# Notes on a nanobody interface with a bacterial ribonuclease P protein

The target is the ribonuclease P protein component from a Syntrophomonadaceae bacterium.

Target sequence: MLFQTIQKKKDFNFVYKKGRKQVGKLMVIYAVKNGLDNNRYGIIASKKVGNAVIRNRAKRRLRAFICRNEGVIKNGFDVIIIARANIITGPFKEIENEGLGLMKRVGL

Starting nanobody, with both chains numbered sequentially as shown: QVQLQESGGGLVQPGGSLRLSCAASGSTFSDLHMGWYRQAPGKQRELVAAISVTGSTGYADSVKGRFTISRDNAKNTVYLQMNSLKPEDTAVYYCTALHFKTGRLYWGQGTQVTVSS

Nothing here was measured in a laboratory: the structures and the effects on binding are all computational predictions.

## CDR2 and CDR3 beside N34 and F14

The first variant changed S to D at position 52, in CDR2 of the nanobody. In the parent, meaning the best design so far, S52 made only light contact with the target's N34. The replacement was predicted to be strongly deleterious, and the parent was kept. No dependable model of the bound complex emerged, so there were no new contacts to read. A likely reason is that a charged side chain gives up water at a cost, and neutral N34 offers little in return.

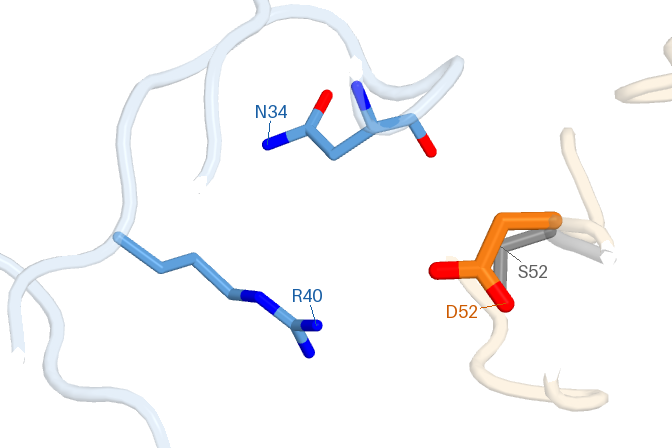
S52D laid onto the parent's pose near the target's N34 and R40, with the old side chain gray, the new one orange and the target blue. In every panel, a dashed line is a polar contact in that particular model; only those that persist from model to model count as bonds in the text.

The next variant carried F to L at position 100, in CDR3. F100 lay against the target's F14, K18 and V32. Predicted binding was greatly reduced, and the parent did not change. The bound arrangement could not be modelled with confidence. Leucine is still oily but has no aromatic ring, which may matter beside F14 and K18.

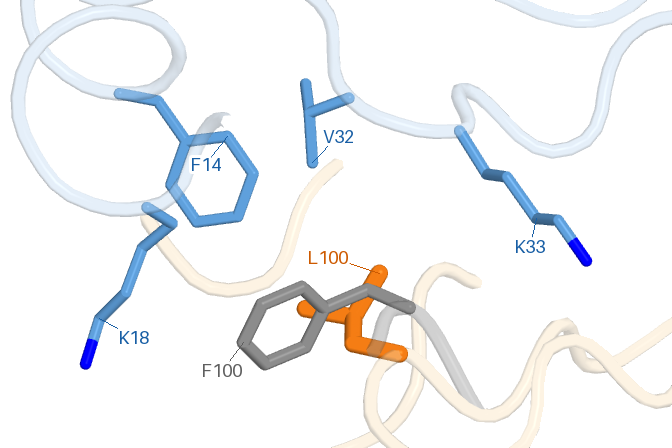
F100L near the target's F14, K18, V32 and K33.

Position 52 was then changed from S to P, again starting from a serine that only grazed N34. The predicted effect was neutral, and the parent was retained. P52 touched N34 just as lightly. Around it, the binder's H33 moved its packing from K33 to F14, L47 reached L36 and L98 reached K33, while F100 lost V32. These gains and losses may roughly cancel.

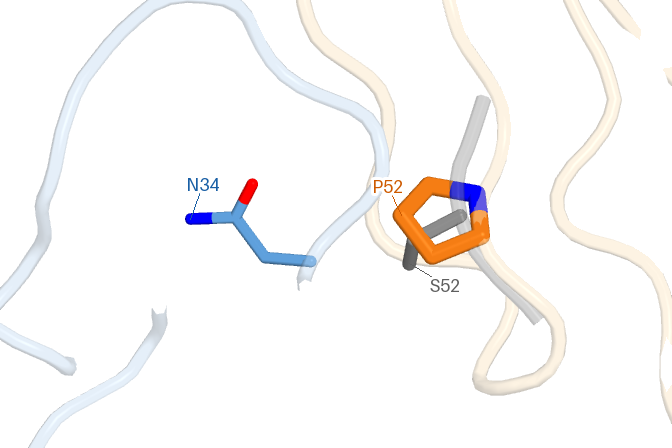
S52P near the target's N34.

## The middle of CDR2 over K10, D11 and F14

At position 54, T was replaced by W. T54 was a busy residue: its backbone hydrogen-bonded to K10, it formed another hydrogen bond to D11, and it packed against K10 and F14. The variant was expected to be a much weaker binder, so the parent stood. The model no longer settled on a credible complex. Tryptophan is far larger than threonine and lacks its hydroxyl, so both crowding and a lost polar contact are plausible.

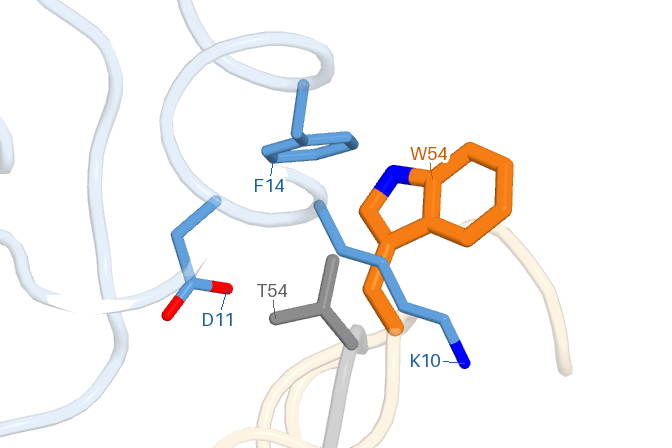
T54W near the target's K10, D11 and F14.

Two CDR2 replacements came together next: A to W at position 50 and G to L at position 55. A50 lightly touched G35 and L36, and G55 brushed K10. The pair was predicted to impair binding severely, and it was not carried forward. No trustworthy placement on the target was obtained. Both replacements add bulk where small residues had sat close to the target, but their effects cannot be separated.

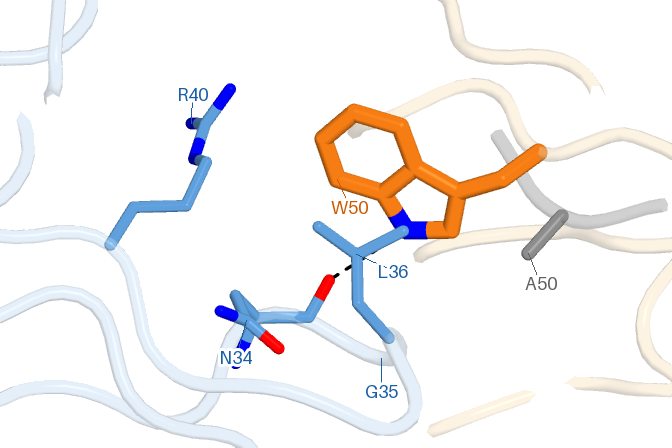
A50W near the target's N34, G35, L36 and R40.

Another paired variant combined A to N at position 50 with F to V at position 100. Its starting contacts were the slight touch of A50 on G35 and L36, and the packing of F100 on F14, K18 and V32. The predicted effect was strongly negative, leaving the parent in place. Again the complex had no reliable model. Valine, like leucine, lacks an aromatic ring, which may have contributed, though the change at position 50 could have done so too.

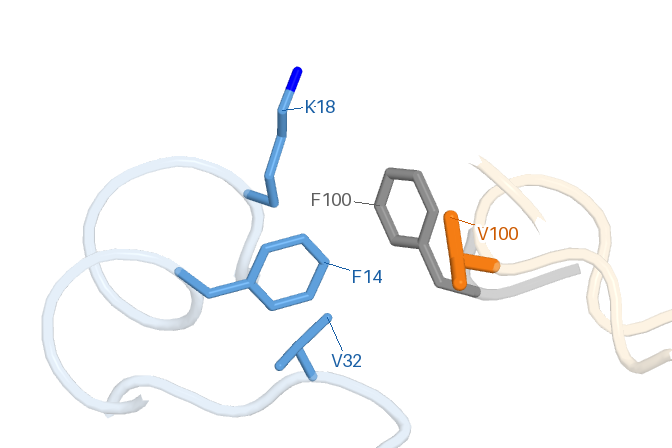
F100V laid onto the parent's pose near the target's F14, K18 and V32.

## S56 between D11 and R40

S56, also in CDR2, hydrogen-bonded to both D11 and R40 on the target. Here it was changed to N. Predicted binding fell sharply, and the parent was kept. The prediction gave no firm bound pose. Asparagine can also form hydrogen bonds, so its larger size is a more likely problem than any lack of polarity.

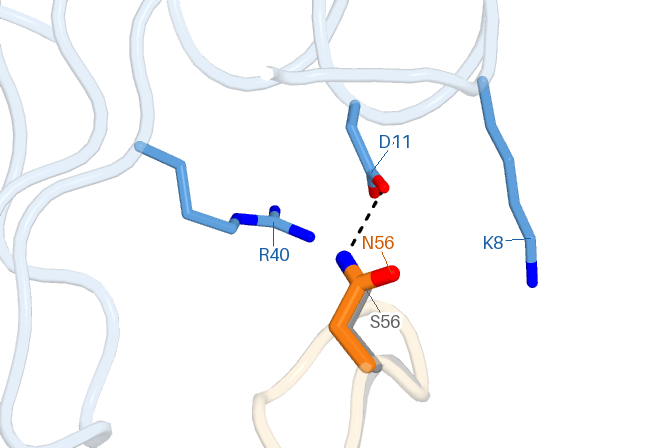
S56N near the target's K8, D11 and R40.

The same serine was next replaced by K, putting the same two hydrogen bonds at stake. This variant too was predicted to be strongly deleterious, and the parent remained. The binding mode was left unresolved. Lysine is long and positively charged; D11 might welcome that charge, but R40 would repel it.

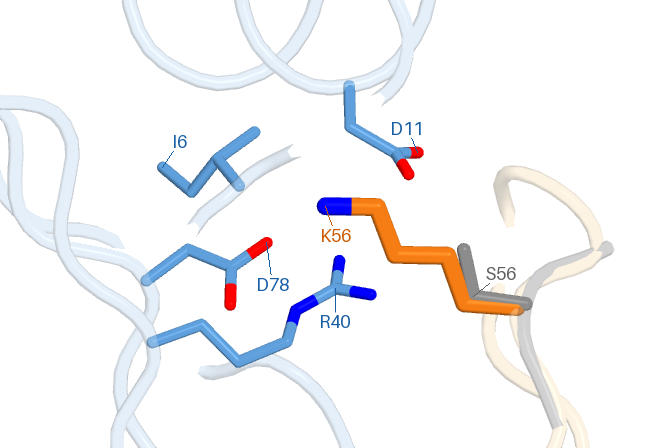
S56K laid onto the parent's pose near the target's I6, D11, R40 and D78.

## CDR2 and CDR3 around F14, K18 and K33

One variant joined T to Y at position 54 with L to F at position 98, in CDR3. T54 held its contacts with K10, D11 and F14, while L98 only skimmed G35. The combination was expected to bind far more weakly, and the parent was unchanged. The target contacts could not be assigned with any confidence. Tyrosine has a hydroxyl but is much bulkier than threonine, so size at position 54 is a reasonable suspect, with the part played by F98 unknown.

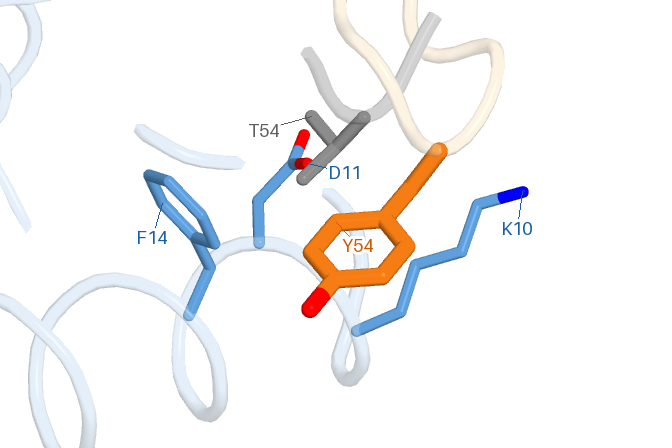
T54Y near the target's K10, D11 and F14.

Two CDR3 positions were then changed at once: L to E at position 98 and F to Y at position 100. L98 touched G35 slightly, and F100 packed on F14, K18 and V32. The pair was predicted to be beneficial, and this variant became the parent. E98 lightly touched K33 and G35; Y100 kept F14 and K18 but lost V32, and T54 no longer packed on K10. An acidic residue near K33 and a retained aromatic ring both make chemical sense, but neither replacement can claim the gain alone.

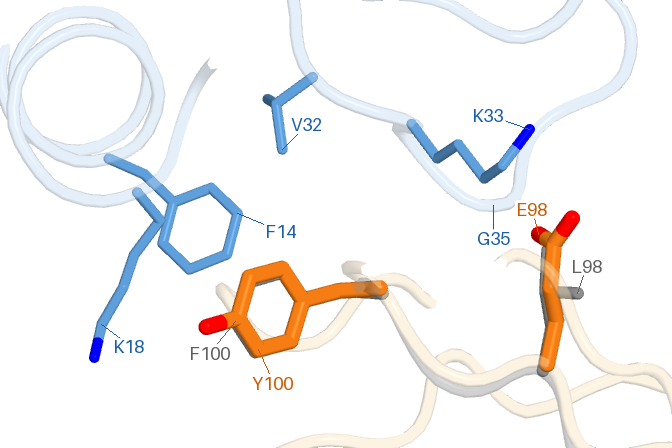
F100Y and L98E near the target's F14, K18, V32, K33 and G35.

## CDR2 and CDR3 on the new parent

On this parent, S52 still made only slight contact with N34, and it was replaced by Q. Predicted binding was much reduced, so Q52 was not kept. No well-defined complex was returned. Glutamine is uncharged, so charge alone cannot explain the difficulty at this position; its longer, flexible side chain may be hard to accommodate.

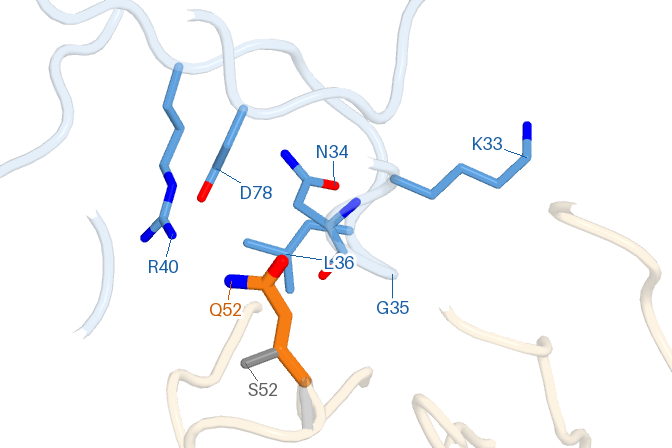
S52Q laid onto the parent's pose near the target's K33, N34, G35, L36, R40 and D78.

The following variant had T to V at position 57, in CDR2, and Y to R at position 100. T57 just reached L36, whereas Y100 packed on F14 and K18. The predicted effect was strongly negative, and the parent stayed. The modelled complex was too uncertain to interpret. Arginine removes the aromatic ring and brings positive charge towards K18, a likely liability, although T57V was not tested separately.

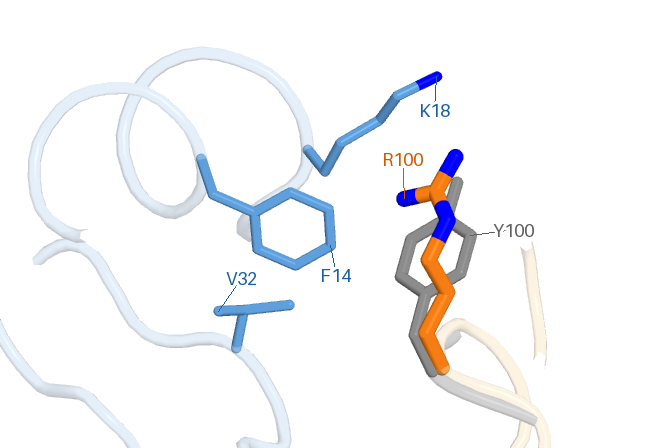
Y100R laid onto the parent's pose near the target's F14, K18 and V32.

Glutamine was next placed at two CDR2 positions, S to Q at 52 and T to Q at 54. S52 barely met N34; T54 supplied a backbone hydrogen bond to K10, a hydrogen bond to D11 and packing on F14. The variant was predicted to impair binding greatly, and the parent was retained. It too lacked a credible bound model. Since S52Q alone had already been predicted to do severe harm, this result says little about Q54 by itself.

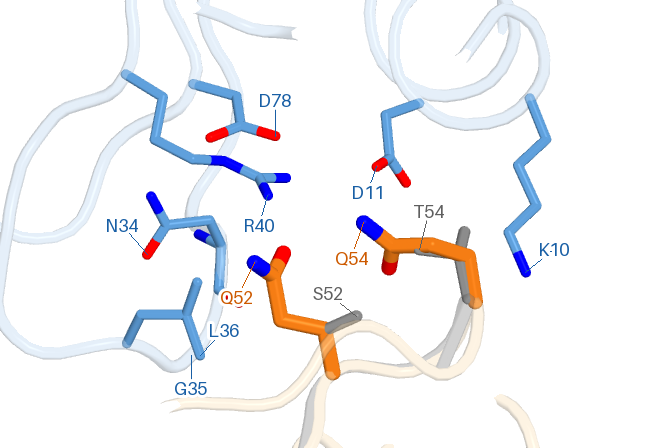
T54Q and S52Q laid onto the parent's pose near the target's K10, D11, N34, G35, L36, R40 and D78.

The change from S to N at position 56 was then repeated on the newer parent, where S56 again hydrogen-bonded to D11 and R40. It was expected to be a weaker binder, and the parent was kept. This time there was a usable model, and N56 preserved both hydrogen bonds. Losing them therefore cannot be the explanation; the extra size of asparagine may be.

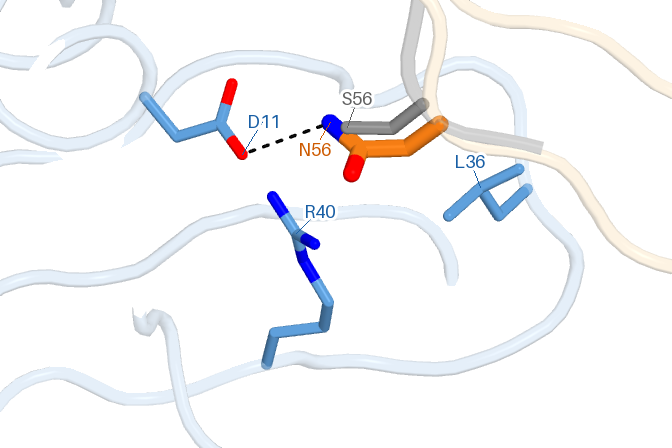
S56N near the target's D11, L36 and R40.

## Residue 53 and the edges of the loops

A further variant paired V to I at position 53, in CDR2, with L to R at position 105, in CDR3. V53 packed on F14, while L105 had no steady contact with the target. Predicted binding was improved, and the pair was carried forward in a new parent. I53 still packed on F14, and R105 had no steady contact. Isoleucine offers slightly more oily surface to F14, but the contacts do not show which replacement helped.

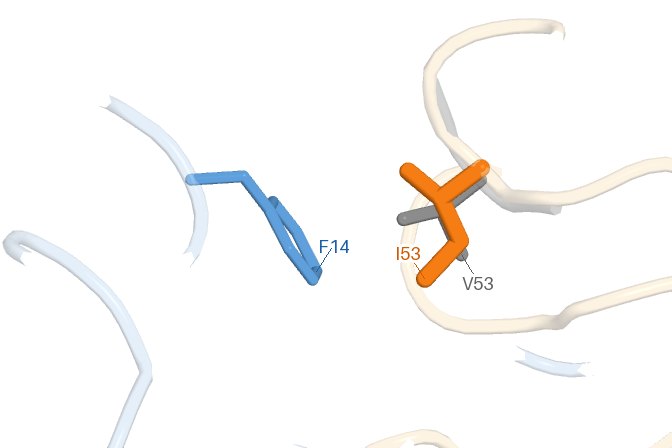
V53I near the target's F14.

G to S at position 58, in CDR2, was combined with T to A at position 102, in CDR3. G58 lightly touched L36, and T102 lightly touched K33. The variant was predicted to be neutral, and the parent was not replaced. S58 gained packing on L36 and a hydrogen bond to D37, while A102 lost its slight contact. New contacts at this edge may be offset by costs the model does not reveal.

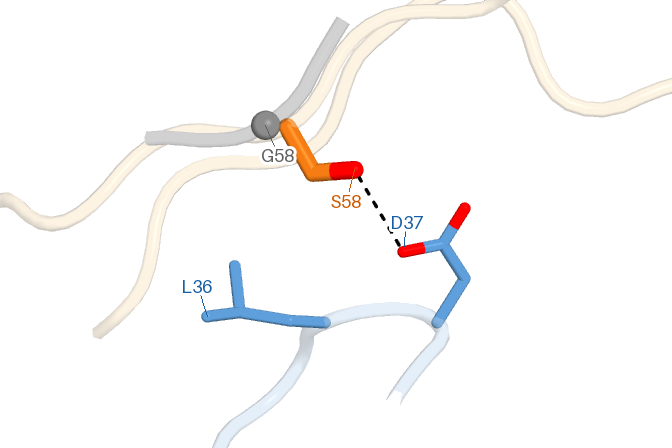
G58S near the target's L36 and D37.

## Position 52 and its neighbours

The next pair was S to E at position 30, in CDR1, and S to T at position 52. S30 had no steady contact, and S52 made its usual faint one with N34. Predicted binding was reduced, and the parent held. T52 packed on L36, E30 contacted nothing steadily, and E98 gained a hydrogen bond to the backbone of G35. However, H33 lost its packing on K33, and S56 lost its hydrogen bond to R40. Those losses may outweigh the gains, but the two replacements cannot be untangled.

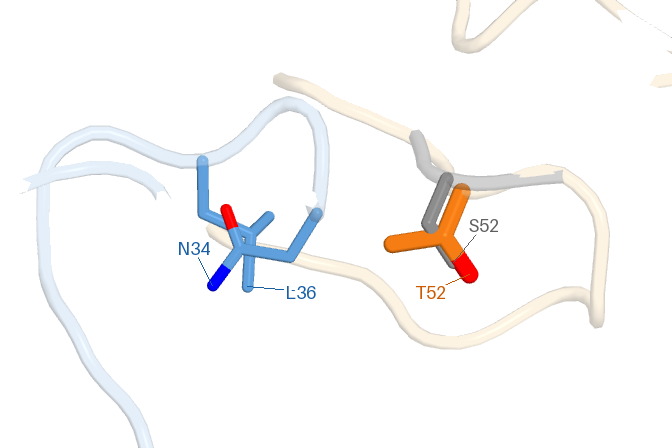
S52T near the target's N34 and L36.

Finally, S at position 52, still only grazing N34, was replaced by H. The variant was predicted to improve binding, and it became the parent. H52 packed on F14, Y37 in the framework both hydrogen-bonded to and packed on D37, and E98 packed on K33. In exchange, H33 lost its packing on K33, L47 lost D37, and S56 lost its hydrogen bond to R40. An aromatic ring against F14 is the likeliest source of the gain.

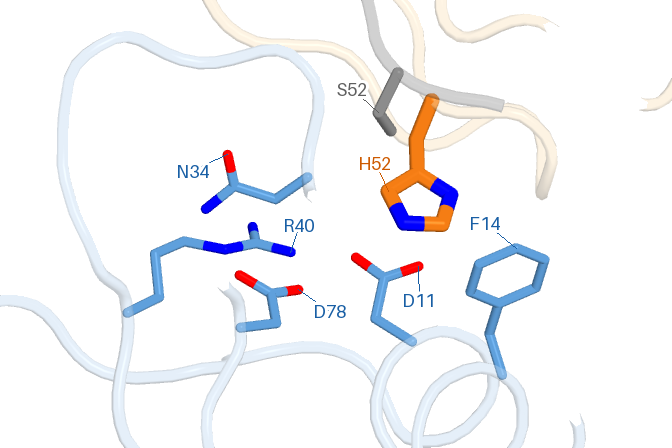
S52H near the target's D11, F14, N34, R40 and D78.

## The final interface

This last variant was the best design overall, and it is predicted to bind far better than the starting nanobody. It carries S52H, V53I, L98E, F100Y and L105R.

Final nanobody: QVQLQESGGGLVQPGGSLRLSCAASGSTFSDLHMGWYRQAPGKQRELVAAIHITGSTGYADSVKGRFTISRDNAKNTVYLQMNSLKPEDTAVYYCTAEHYKTGRRYWGQGTQVTVSS

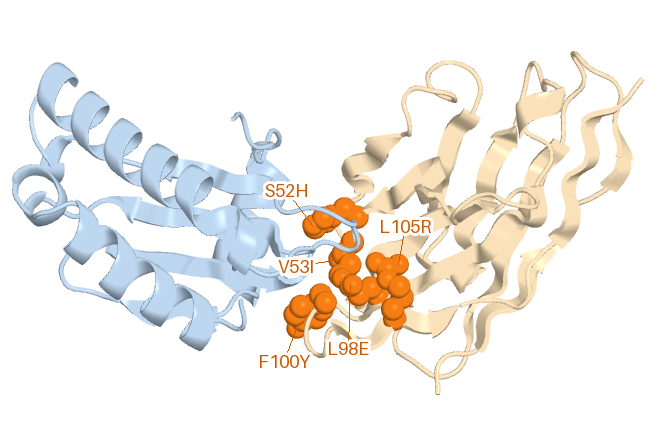
The whole final complex, with the target pale blue, the binder pale orange and the side chains that differ from the start shown as orange spheres.

## What this target wants from a binder

The predictions favor an aromatic residue at position 100, against F14 and K18. F and Y both appeared in favored designs, while L alone was strongly unfavorable, as were V and R in pairs. Whether Y is better than F was not isolated. Nearby, E98 suits basic K33, and in the final model it forms a salt bridge with it, but its benefit was seen only together with Y100.

In CDR2, F14 also favors oily or aromatic partners. H at position 52 was the clearest single gain; P was tolerated, D and Q were strongly disfavored, and T was unfavorable alongside S30E. I at position 53 is a sensible choice, though it arrived with R105, which hydrogen-bonds to the backbone of G35 in the final model.

The predictions also favor keeping T54, which serves K10, D11 and F14: W was strongly unfavorable alone, as were Y and Q in combinations. S56 should stay small and polar beside D11, since N was unfavorable on two parents and K was no better. Bulk at positions 50 and 55 is best avoided, with the caution that neither was tested alone.